Design review of a minibinder against phosphoribosylglycinamide formyltransferase

The starting design was an 84-residue minibinder that set two helices and its C-terminal tail against a bacterial phosphoribosylglycinamide formyltransferase, an enzyme of purine synthesis. All structures and binding effects described here were computed, not measured.

Target sequence: MRIAIFASGNGSNFEAIAKAVEEKRLSVQIASVVYDKKDAYVQTRAKKYNIPAYYFNFSTYQSKESYEQAILEQLKRDKVDFIVLAGYMKFIGRVLLQAYPNKILNIHPSLLPQFPGKSGIADAFKAKVSQTGVSVHLVDEGIDTGPILKQMCVSIDKEDTLESLTEKIHRIEHHLYPLVIQEYSEKLFKQLTNKADDNLQ

Starting design: SELERKFRRLVDLYVEGKITAEEIKEALNFEEKKKFAYFVARAYREASRKMKSPAGKYRFKMLDKLFAYMEDLADEEGLFPNYQ

This is the structural model for those sequences.
Amino acid sequence: MRIAIFASGNGSNFEAIAKAVEEKRLSVQIASVVYDKKDAYVQTRAKKYNIPAYYFNFSTYQSKESYEQAILEQLKRDKVDFIVLAGYMKFIGRVLLQAYPNKILNIHPSLLPQFPGKSGIADAFKAKVSQTGVSVHLVDEGIDTGPILKQMCVSIDKEDTLESLTEKIHRIEHHLYPLVIQEYSEKLFKQLTNKADDNLQ
Amino acid sequence: SELERKFRRLVDLYVEGKITAEEIKEALNFEEKKKFAYFVARAYREASRKMKSPAGKYRFKMLDKLFAYMEDLADEEGLFPNYQ
């Protein structure tokens, strides 16, 4: 299975995924990285792992649809089977959702449906709850409402700061995301082989 | 809520061509801009499912542009800092 990883910034989850592939803990091929911020450090990480990285300058497009159409054409050239969102800060629009139905993974730093949205870590910390978590889910027509594939709890201790909580969450993400990507890749491959067998009958 | 009613009115006025995206930006503070970006993303996705009529197609086209504007604004003003 071939994946594209979408990122907007540092790319720490990208590196955890690339390292898992290098160490043969994850059997997918990372075909490319898509990024939307010119100075995103993920491009440097992609070069380290010899993975092509493609910059799409959002501000040069007239609409969300035209922006995503350009990305889709690159994904087709790379023969991408599914999309992995890893710190990608833009919402997924209609073009990519229709081209990759149930084939866009996202990782979210809360126990969904709790604390949805781009501020989930800060919201959980401000709420003074004793635990939060990490959720890996499929992207659907909603925002953070797609089917949950796997979750892990993360404790919030009294001595935690927002920074220490964020570091805890990143460590859990780096562990969880490669595992879920592998499981989803195996599920999708099994579905494709079953469909091929059915069509031959 | 009162904020959701404000957001709905702003979107409706924008779709009707009665205000610009820049005028919406000037009407919202930093925290409201964050919430409005989510509102627009949701409205965009809802409109994509309701394109049977010419009015529905037009609403989607306008929301596609507003969605793009709000994503640019989020980058420019740092509405959603990277957590990485």

The binder's third helix, from Tyr38 to Arg49, lay across the target's Phe91 to Arg94 stretch and its Glu141 to Ile143 loop. The fourth helix, from Phe60 to Asp75, faced the target's Phe58, Phe91 and several charged residues, including Lys37, Lys64, Glu65 and Lys90. The tail reached target Lys118, His170 and Asn10. Each round tested a mutation against the working design, the best sequence up to that point.

1. Ala41 to Trp was predicted to leave binding about the same. On the third helix, alanine touched only target Phe91, while tryptophan also reached Ile92, Gly93 and Ile143. However, the binder's Tyr44 lost its hydrogen bond to target Glu65, and its Arg45 lost those to the Ile92 and Gly142 backbone. Gains and losses may have cancelled, and alanine stayed.

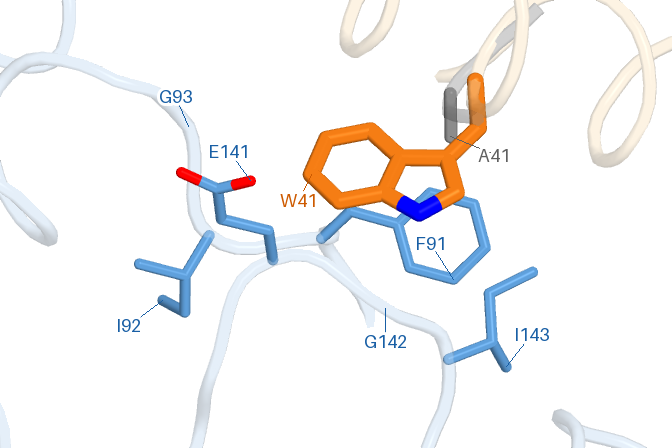
Ala41 (gray) to Trp (orange), with target residues including Phe91, Ile92, Gly93 and Ile143 in blue. These views use one predicted model apiece and draw its polar contacts as dashes; the description keeps to bonds found in a majority of the models.

2. Phe67 to Trp was expected to hurt binding. Phenylalanine projected from the fourth helix onto target Lys64 and Phe91. The variant could not be placed reliably, but one possibility was that this site fitted a plain phenyl ring better than a larger, partly polar indole.

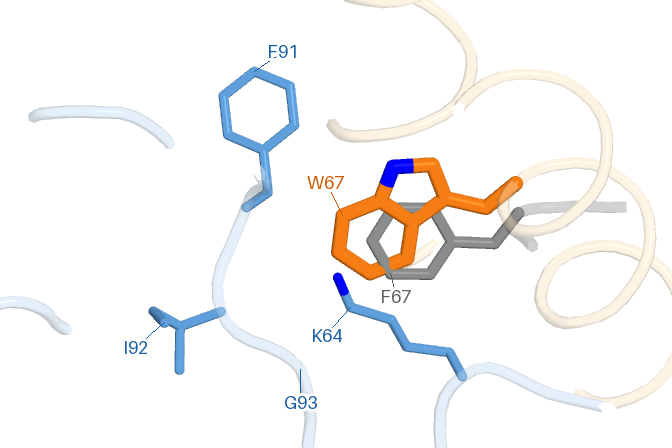
Phe67 to Trp, beside target Lys64, Phe91, Ile92 and Gly93.

3. Tyr44 to Arg was predicted to weaken binding greatly. The tyrosine had rested against target Gly93 and Arg94, hydrogen bonding to Glu65 and the Arg94 backbone. Arginine's contacts were uncertain, though losing the ring and bringing a positive charge near Arg94 could both have been costly.

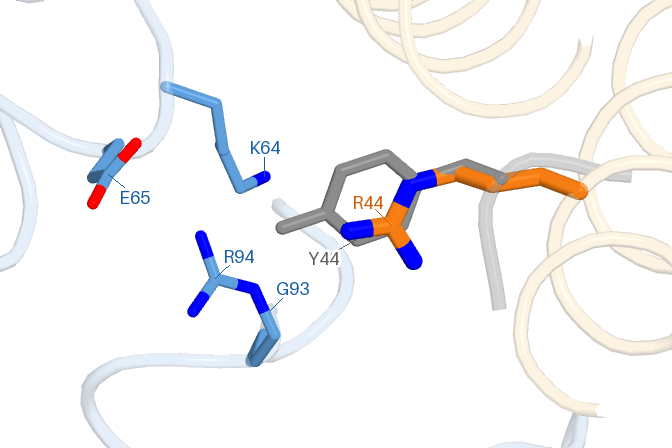
Tyr44 to Arg, with target Lys64, Glu65, Gly93 and Arg94.

4. Glu71 to Met was expected to hurt badly. From the fourth helix, glutamate formed a salt bridge with target Lys64, accepted a hydrogen bond from the Phe91 backbone and lay against Phe58 and Lys90. No dependable pose emerged for the variant, but methionine had no carboxylate with which to reproduce those polar links.

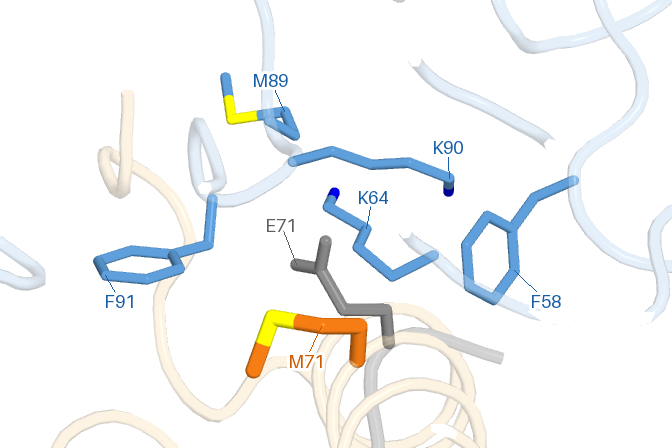
Glu71 to Met, among target Phe58, Lys64, Lys90 and Phe91.

5. Tyr83 to Gln made little difference to predicted binding and was not kept. This tail tyrosine contacted target Ile121, His170 and Glu173, with a hydrogen bond to Glu173. Glutamine only grazed target Met89, Lys118 and Ser119, and the binder's Gln84 left Asn10. The tyrosine's contacts apparently contributed little in this design.

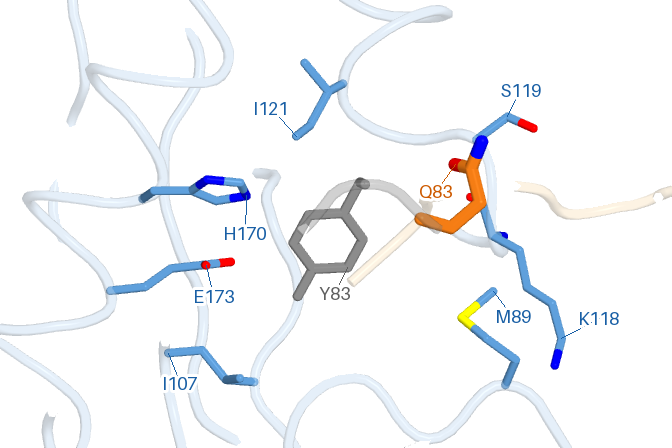
Tyr83 to Gln, with target Met89, Lys118, Ile121, His170 and Glu173.

6. Tyr38 to Glu was expected neither to help nor to hurt, so tyrosine remained. Glutamate preserved the contact with target Phe91 and the hydrogen bond to the Lys118 backbone, but gave up packing against Gly117, Lys118 and Ile143. In the tail, Tyr83 lost target Glu173, and Gln84 exchanged Asn10 for Gly87. The ring at position 38 seemed dispensable.

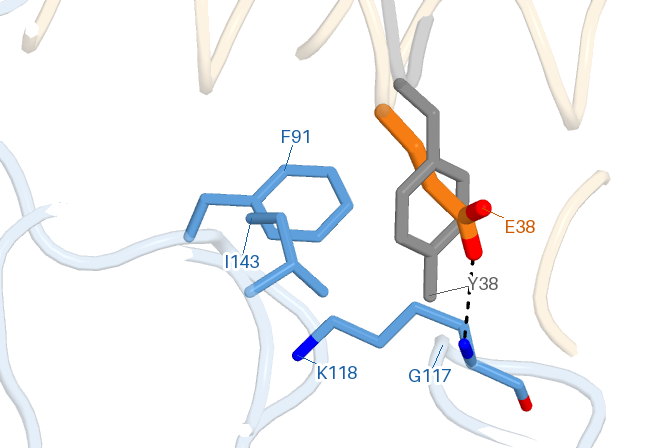
Tyr38 to Glu, near target Phe91, Gly117, Lys118 and Ile143.

7. With Phe60 to Glu, binding was predicted to weaken. The phenylalanine, on the fourth helix, had leaned on target Glu65 and Arg94. Although the new arrangement was unresolved, lost packing and repulsion from Glu65 plausibly outweighed any attraction to Arg94.

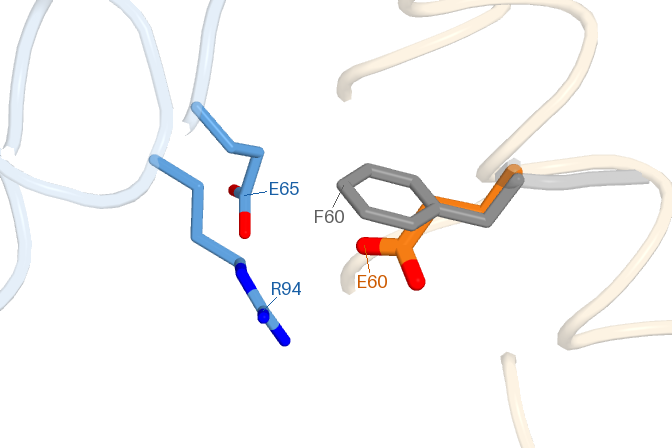
Phe60 to Glu, laid onto the earlier design's pose beside target Glu65 and Arg94.

8. Glu71 to Tyr was expected to hurt, though less than methionine had. Tyrosine could offer a hydrogen bond but no negative charge for target Lys64, which again suggested a need for the carboxylate. Without a trustworthy pose, the milder penalty went unexplained.

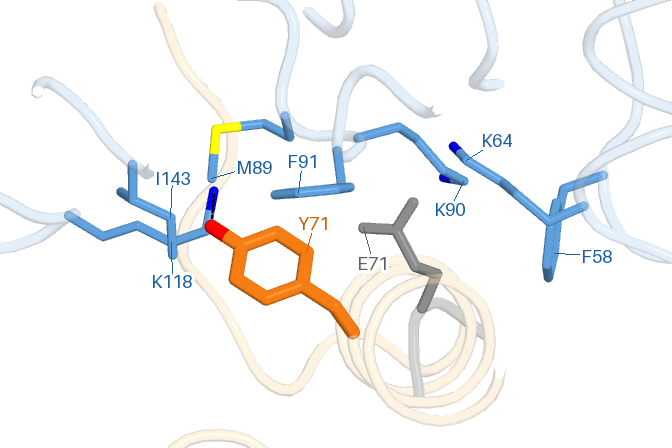
Glu71 to Tyr, with target residues including Phe58, Lys64, Lys90 and Phe91.

9. Phe80 to Val was predicted to weaken binding. In the tail, the phenyl ring had lain against target Lys118. The shorter, branched valine may have been unable to cover the lysine's hydrocarbon stem, although its position was too uncertain to confirm this.

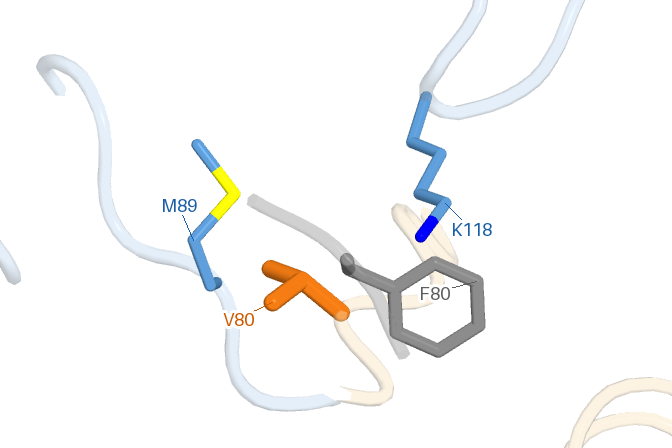
Phe80 to Val, next to target Met89 and Lys118.

10. Ala68 to Asp was expected to hurt binding. The alanine's methyl group sat between the fourth helix and target Phe58 and Ser63. The variant had no reliable placement, but a larger, charged group would probably have been crowded and poorly hydrated there.

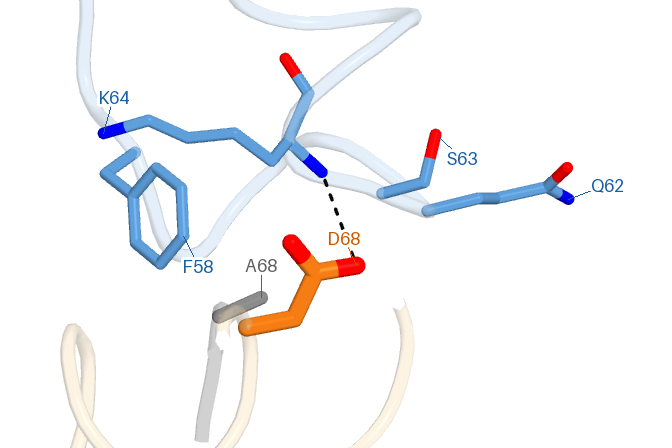
Ala68 to Asp, facing target Phe58, Gln62, Ser63 and Lys64.

11. Glu71 to Lys was predicted to weaken binding sharply. It replaced the salt-bridge partner of target Lys64 with a like charge, also near Lys90, and removed the acceptor for the Phe91 backbone. Its own contacts could not be established. Loss of the carboxylate was the likeliest common cause behind the methionine, tyrosine and lysine results.

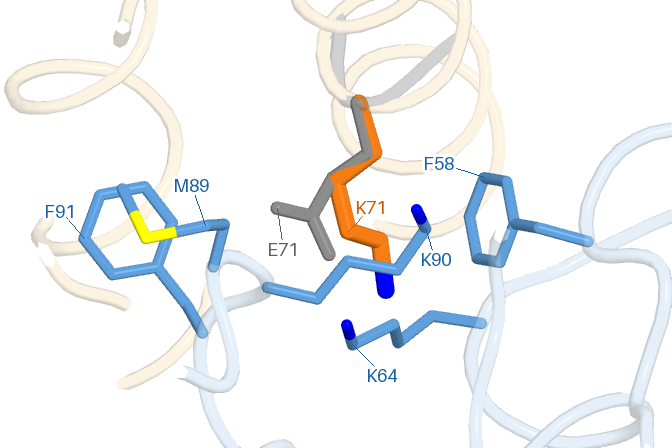
Glu71 to Lys, laid onto the earlier design's pose with target Phe58, Lys64, Lys90 and Phe91.

12. Arg49 to Lys left predicted binding essentially unchanged. Both side chains made a salt bridge from the third helix to target Glu141, and lysine also packed against it, while the tail lost packing with target Glu173 and Asn10. Either positive residue appeared to serve, and arginine was retained.

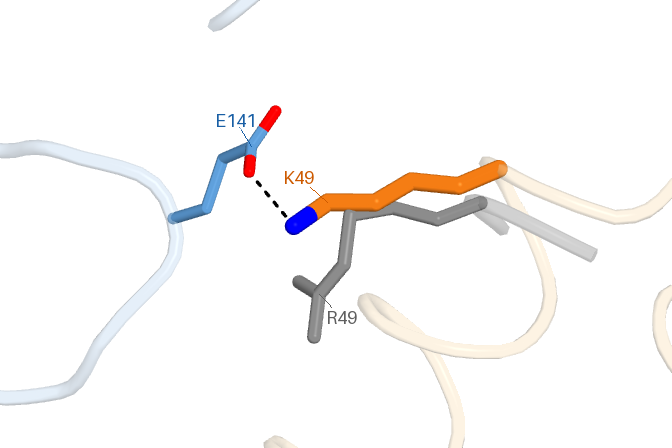
Arg49 to Lys, opposite target Glu141.

13. Asp75 to Glu was expected to hurt. Aspartate on the fourth helix bridged target Lys37 and Lys90 while sitting close to the negative Asp36. An extra methylene may have pushed the charge out of this balanced position, though the variant's geometry remained in doubt. The working design was still the starting sequence.

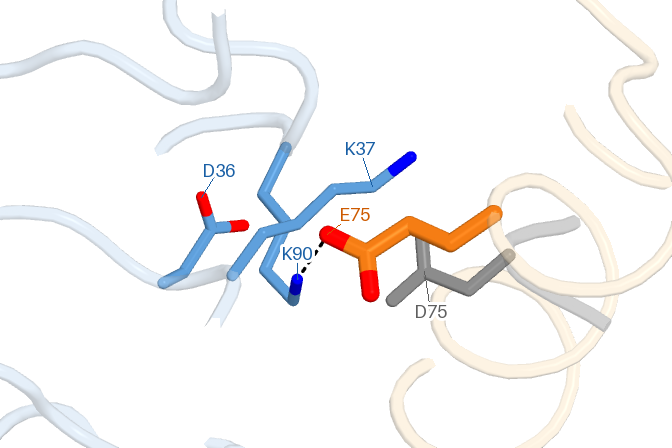
Asp75 to Glu, among target Asp36, Lys37 and Lys90.

14. Arg45 to Tyr was predicted to strengthen binding greatly, and it entered the working design. Arginine had hydrogen bonded to the target backbone at Ile92, Glu141 and Gly142. Tyrosine kept the Ile92 bond and lay against Glu141 and Gly142. Further along the third helix, Ser48 gained hydrogen bonds to target Arg94 and Glu141, and Arg49 gained one to the Glu141 backbone. In exchange, target Glu65 lost its bond to Tyr44 and its packing with Phe60, and Ser48 no longer packed against Arg94. The rigid ring may have seated the helix better against the Glu141 loop.

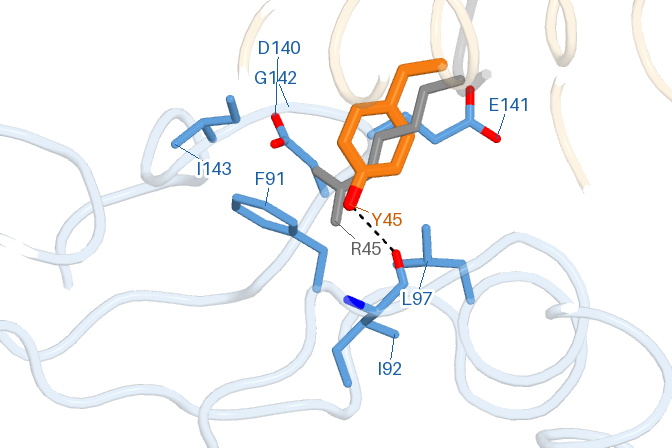
Arg45 to Tyr, with target residues including Ile92, Glu141, Gly142 and Ile143.

15. Phe67 to Tyr, made with Tyr45 in place, was expected to hurt severely. It added only a hydroxyl to the ring that met target Lys64 and Phe91. The resulting pose was unreliable, but burying an unpartnered polar group was a plausible cost. Together with the tryptophan result, this suggested little tolerance for added size or polarity.

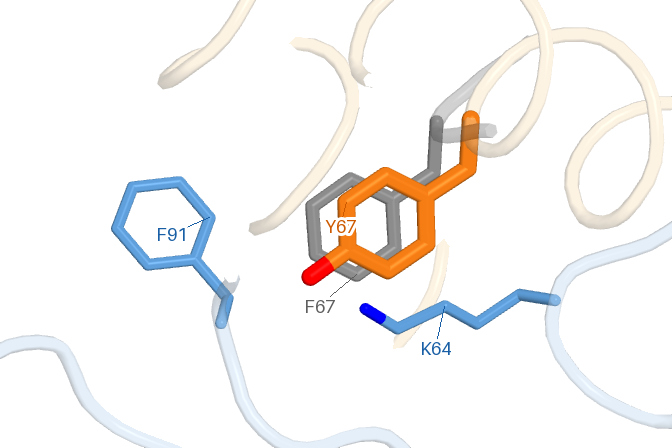
Phe67 to Tyr, beside target Lys64 and Phe91.

16. Gln84 to Asp was expected to help and was carried forward. In the working design, this terminal glutamine had made just a backbone hydrogen bond to target His170. Aspartate paired its backbone with that of target Asn10 and Gly11, hydrogen bonded to both backbone and side chains of Ser12 and Asn13, and packed against Ser12 and His170. The binder's Tyr83 also gained packing and a backbone hydrogen bond with His170. The target ran from loop into helix at Ser12, and the free amide groups typical of such a site probably suited a short carboxylate.

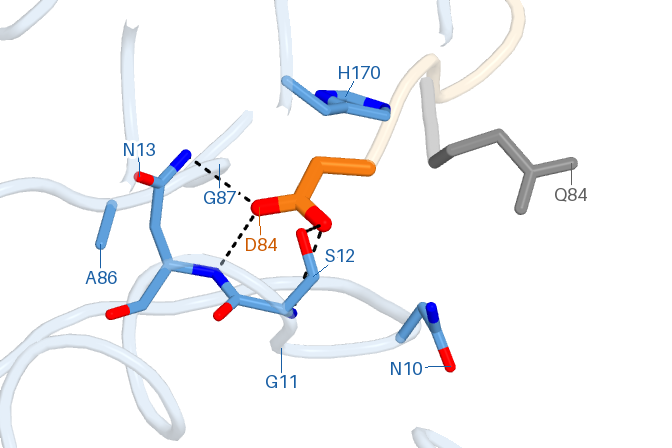
Gln84 to Asp, with target Asn10, Gly11, Ser12, Asn13 and His170.

17. For Asp72 to Gln, no appreciable change in binding was predicted, and aspartate stayed. Both residues rested on target Phe58 and Ser59 from the fourth helix, although the binder's Glu71 lost its packing against Phe91. Charge seemed to matter much less here than at position 71.

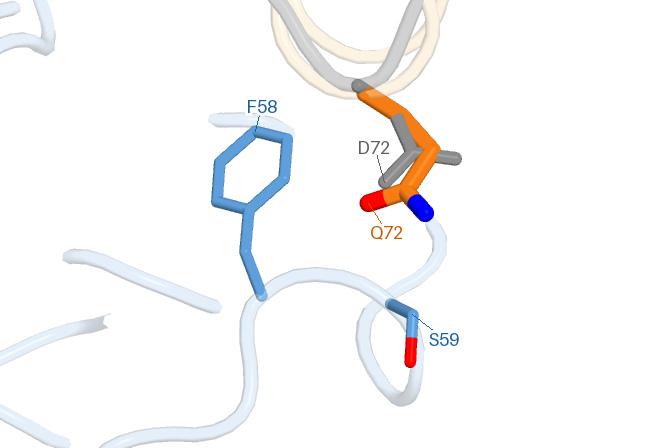
Asp72 to Gln, alongside target Phe58 and Ser59.

18. Asn82 to Phe was expected to be roughly neutral and was not adopted. Asparagine in the tail touched target Met89, whereas phenylalanine also reached Ser8, Gly9 and Lys37. The binder's Asp84 lost its packing against His170, but the contacts did not clearly explain why the broader coverage brought no benefit.

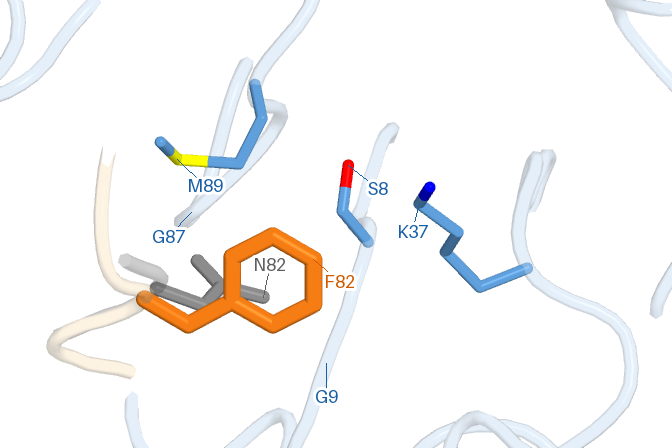
Asn82 to Phe, near target Ser8, Gly9, Lys37 and Met89.

The best design overall carried Arg45 to Tyr from round 14 and Gln84 to Asp from round 16. It was predicted to bind far more strongly than the start, with a confidently modelled interface.

Final design: SELERKFRRLVDLYVEGKITAEEIKEALNFEEKKKFAYFVARAYYEASRKMKSPAGKYRFKMLDKLFAYMEDLADEEGLFPNYD

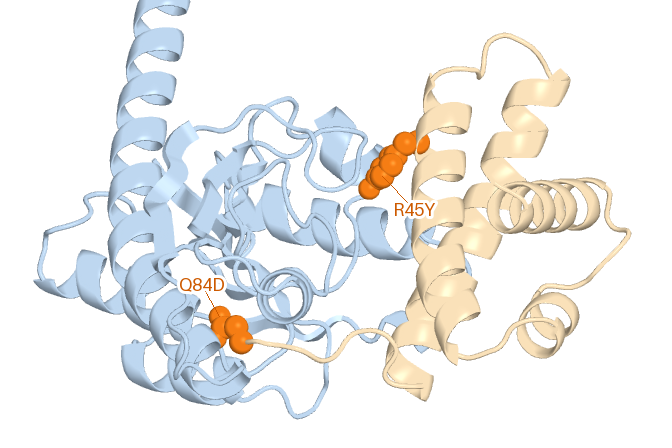
The final complex, with the target pale blue, the binder pale orange and the changed side chains, Tyr45 and Asp84, as orange spheres.

The predictions favored a binder with tyrosine at position 45, against the target's Ile92 and Glu141 loop, and aspartate at 84, against its Asn10 to Asn13 segment. They also favored keeping glutamate at 71 for target Lys64 and the Phe91 backbone, and aspartate at 75 between target Lys37 and Lys90. The binder's Tyr44, Phe60, Phe67 and Phe80 supplied aromatic packing that no tested replacement matched, and the small Ala68 suited the spot beside target Phe58. Binder positions 38, 41, 49, 72, 82 and 83 each tolerated the one alternative tried, with no predicted gain even where the contact surface grew.

The changes most strongly disfavored were methionine or lysine at 71, arginine at 44 and tyrosine at 67. The predictions also argued against acids at 60 or 68, tryptophan at 67, tyrosine at 71, a longer acid at 75 and valine at 80. Overall, they favored closely fitted rings on the target's packing surfaces, and carboxylates of suitable reach where it offered lysines or backbone amides.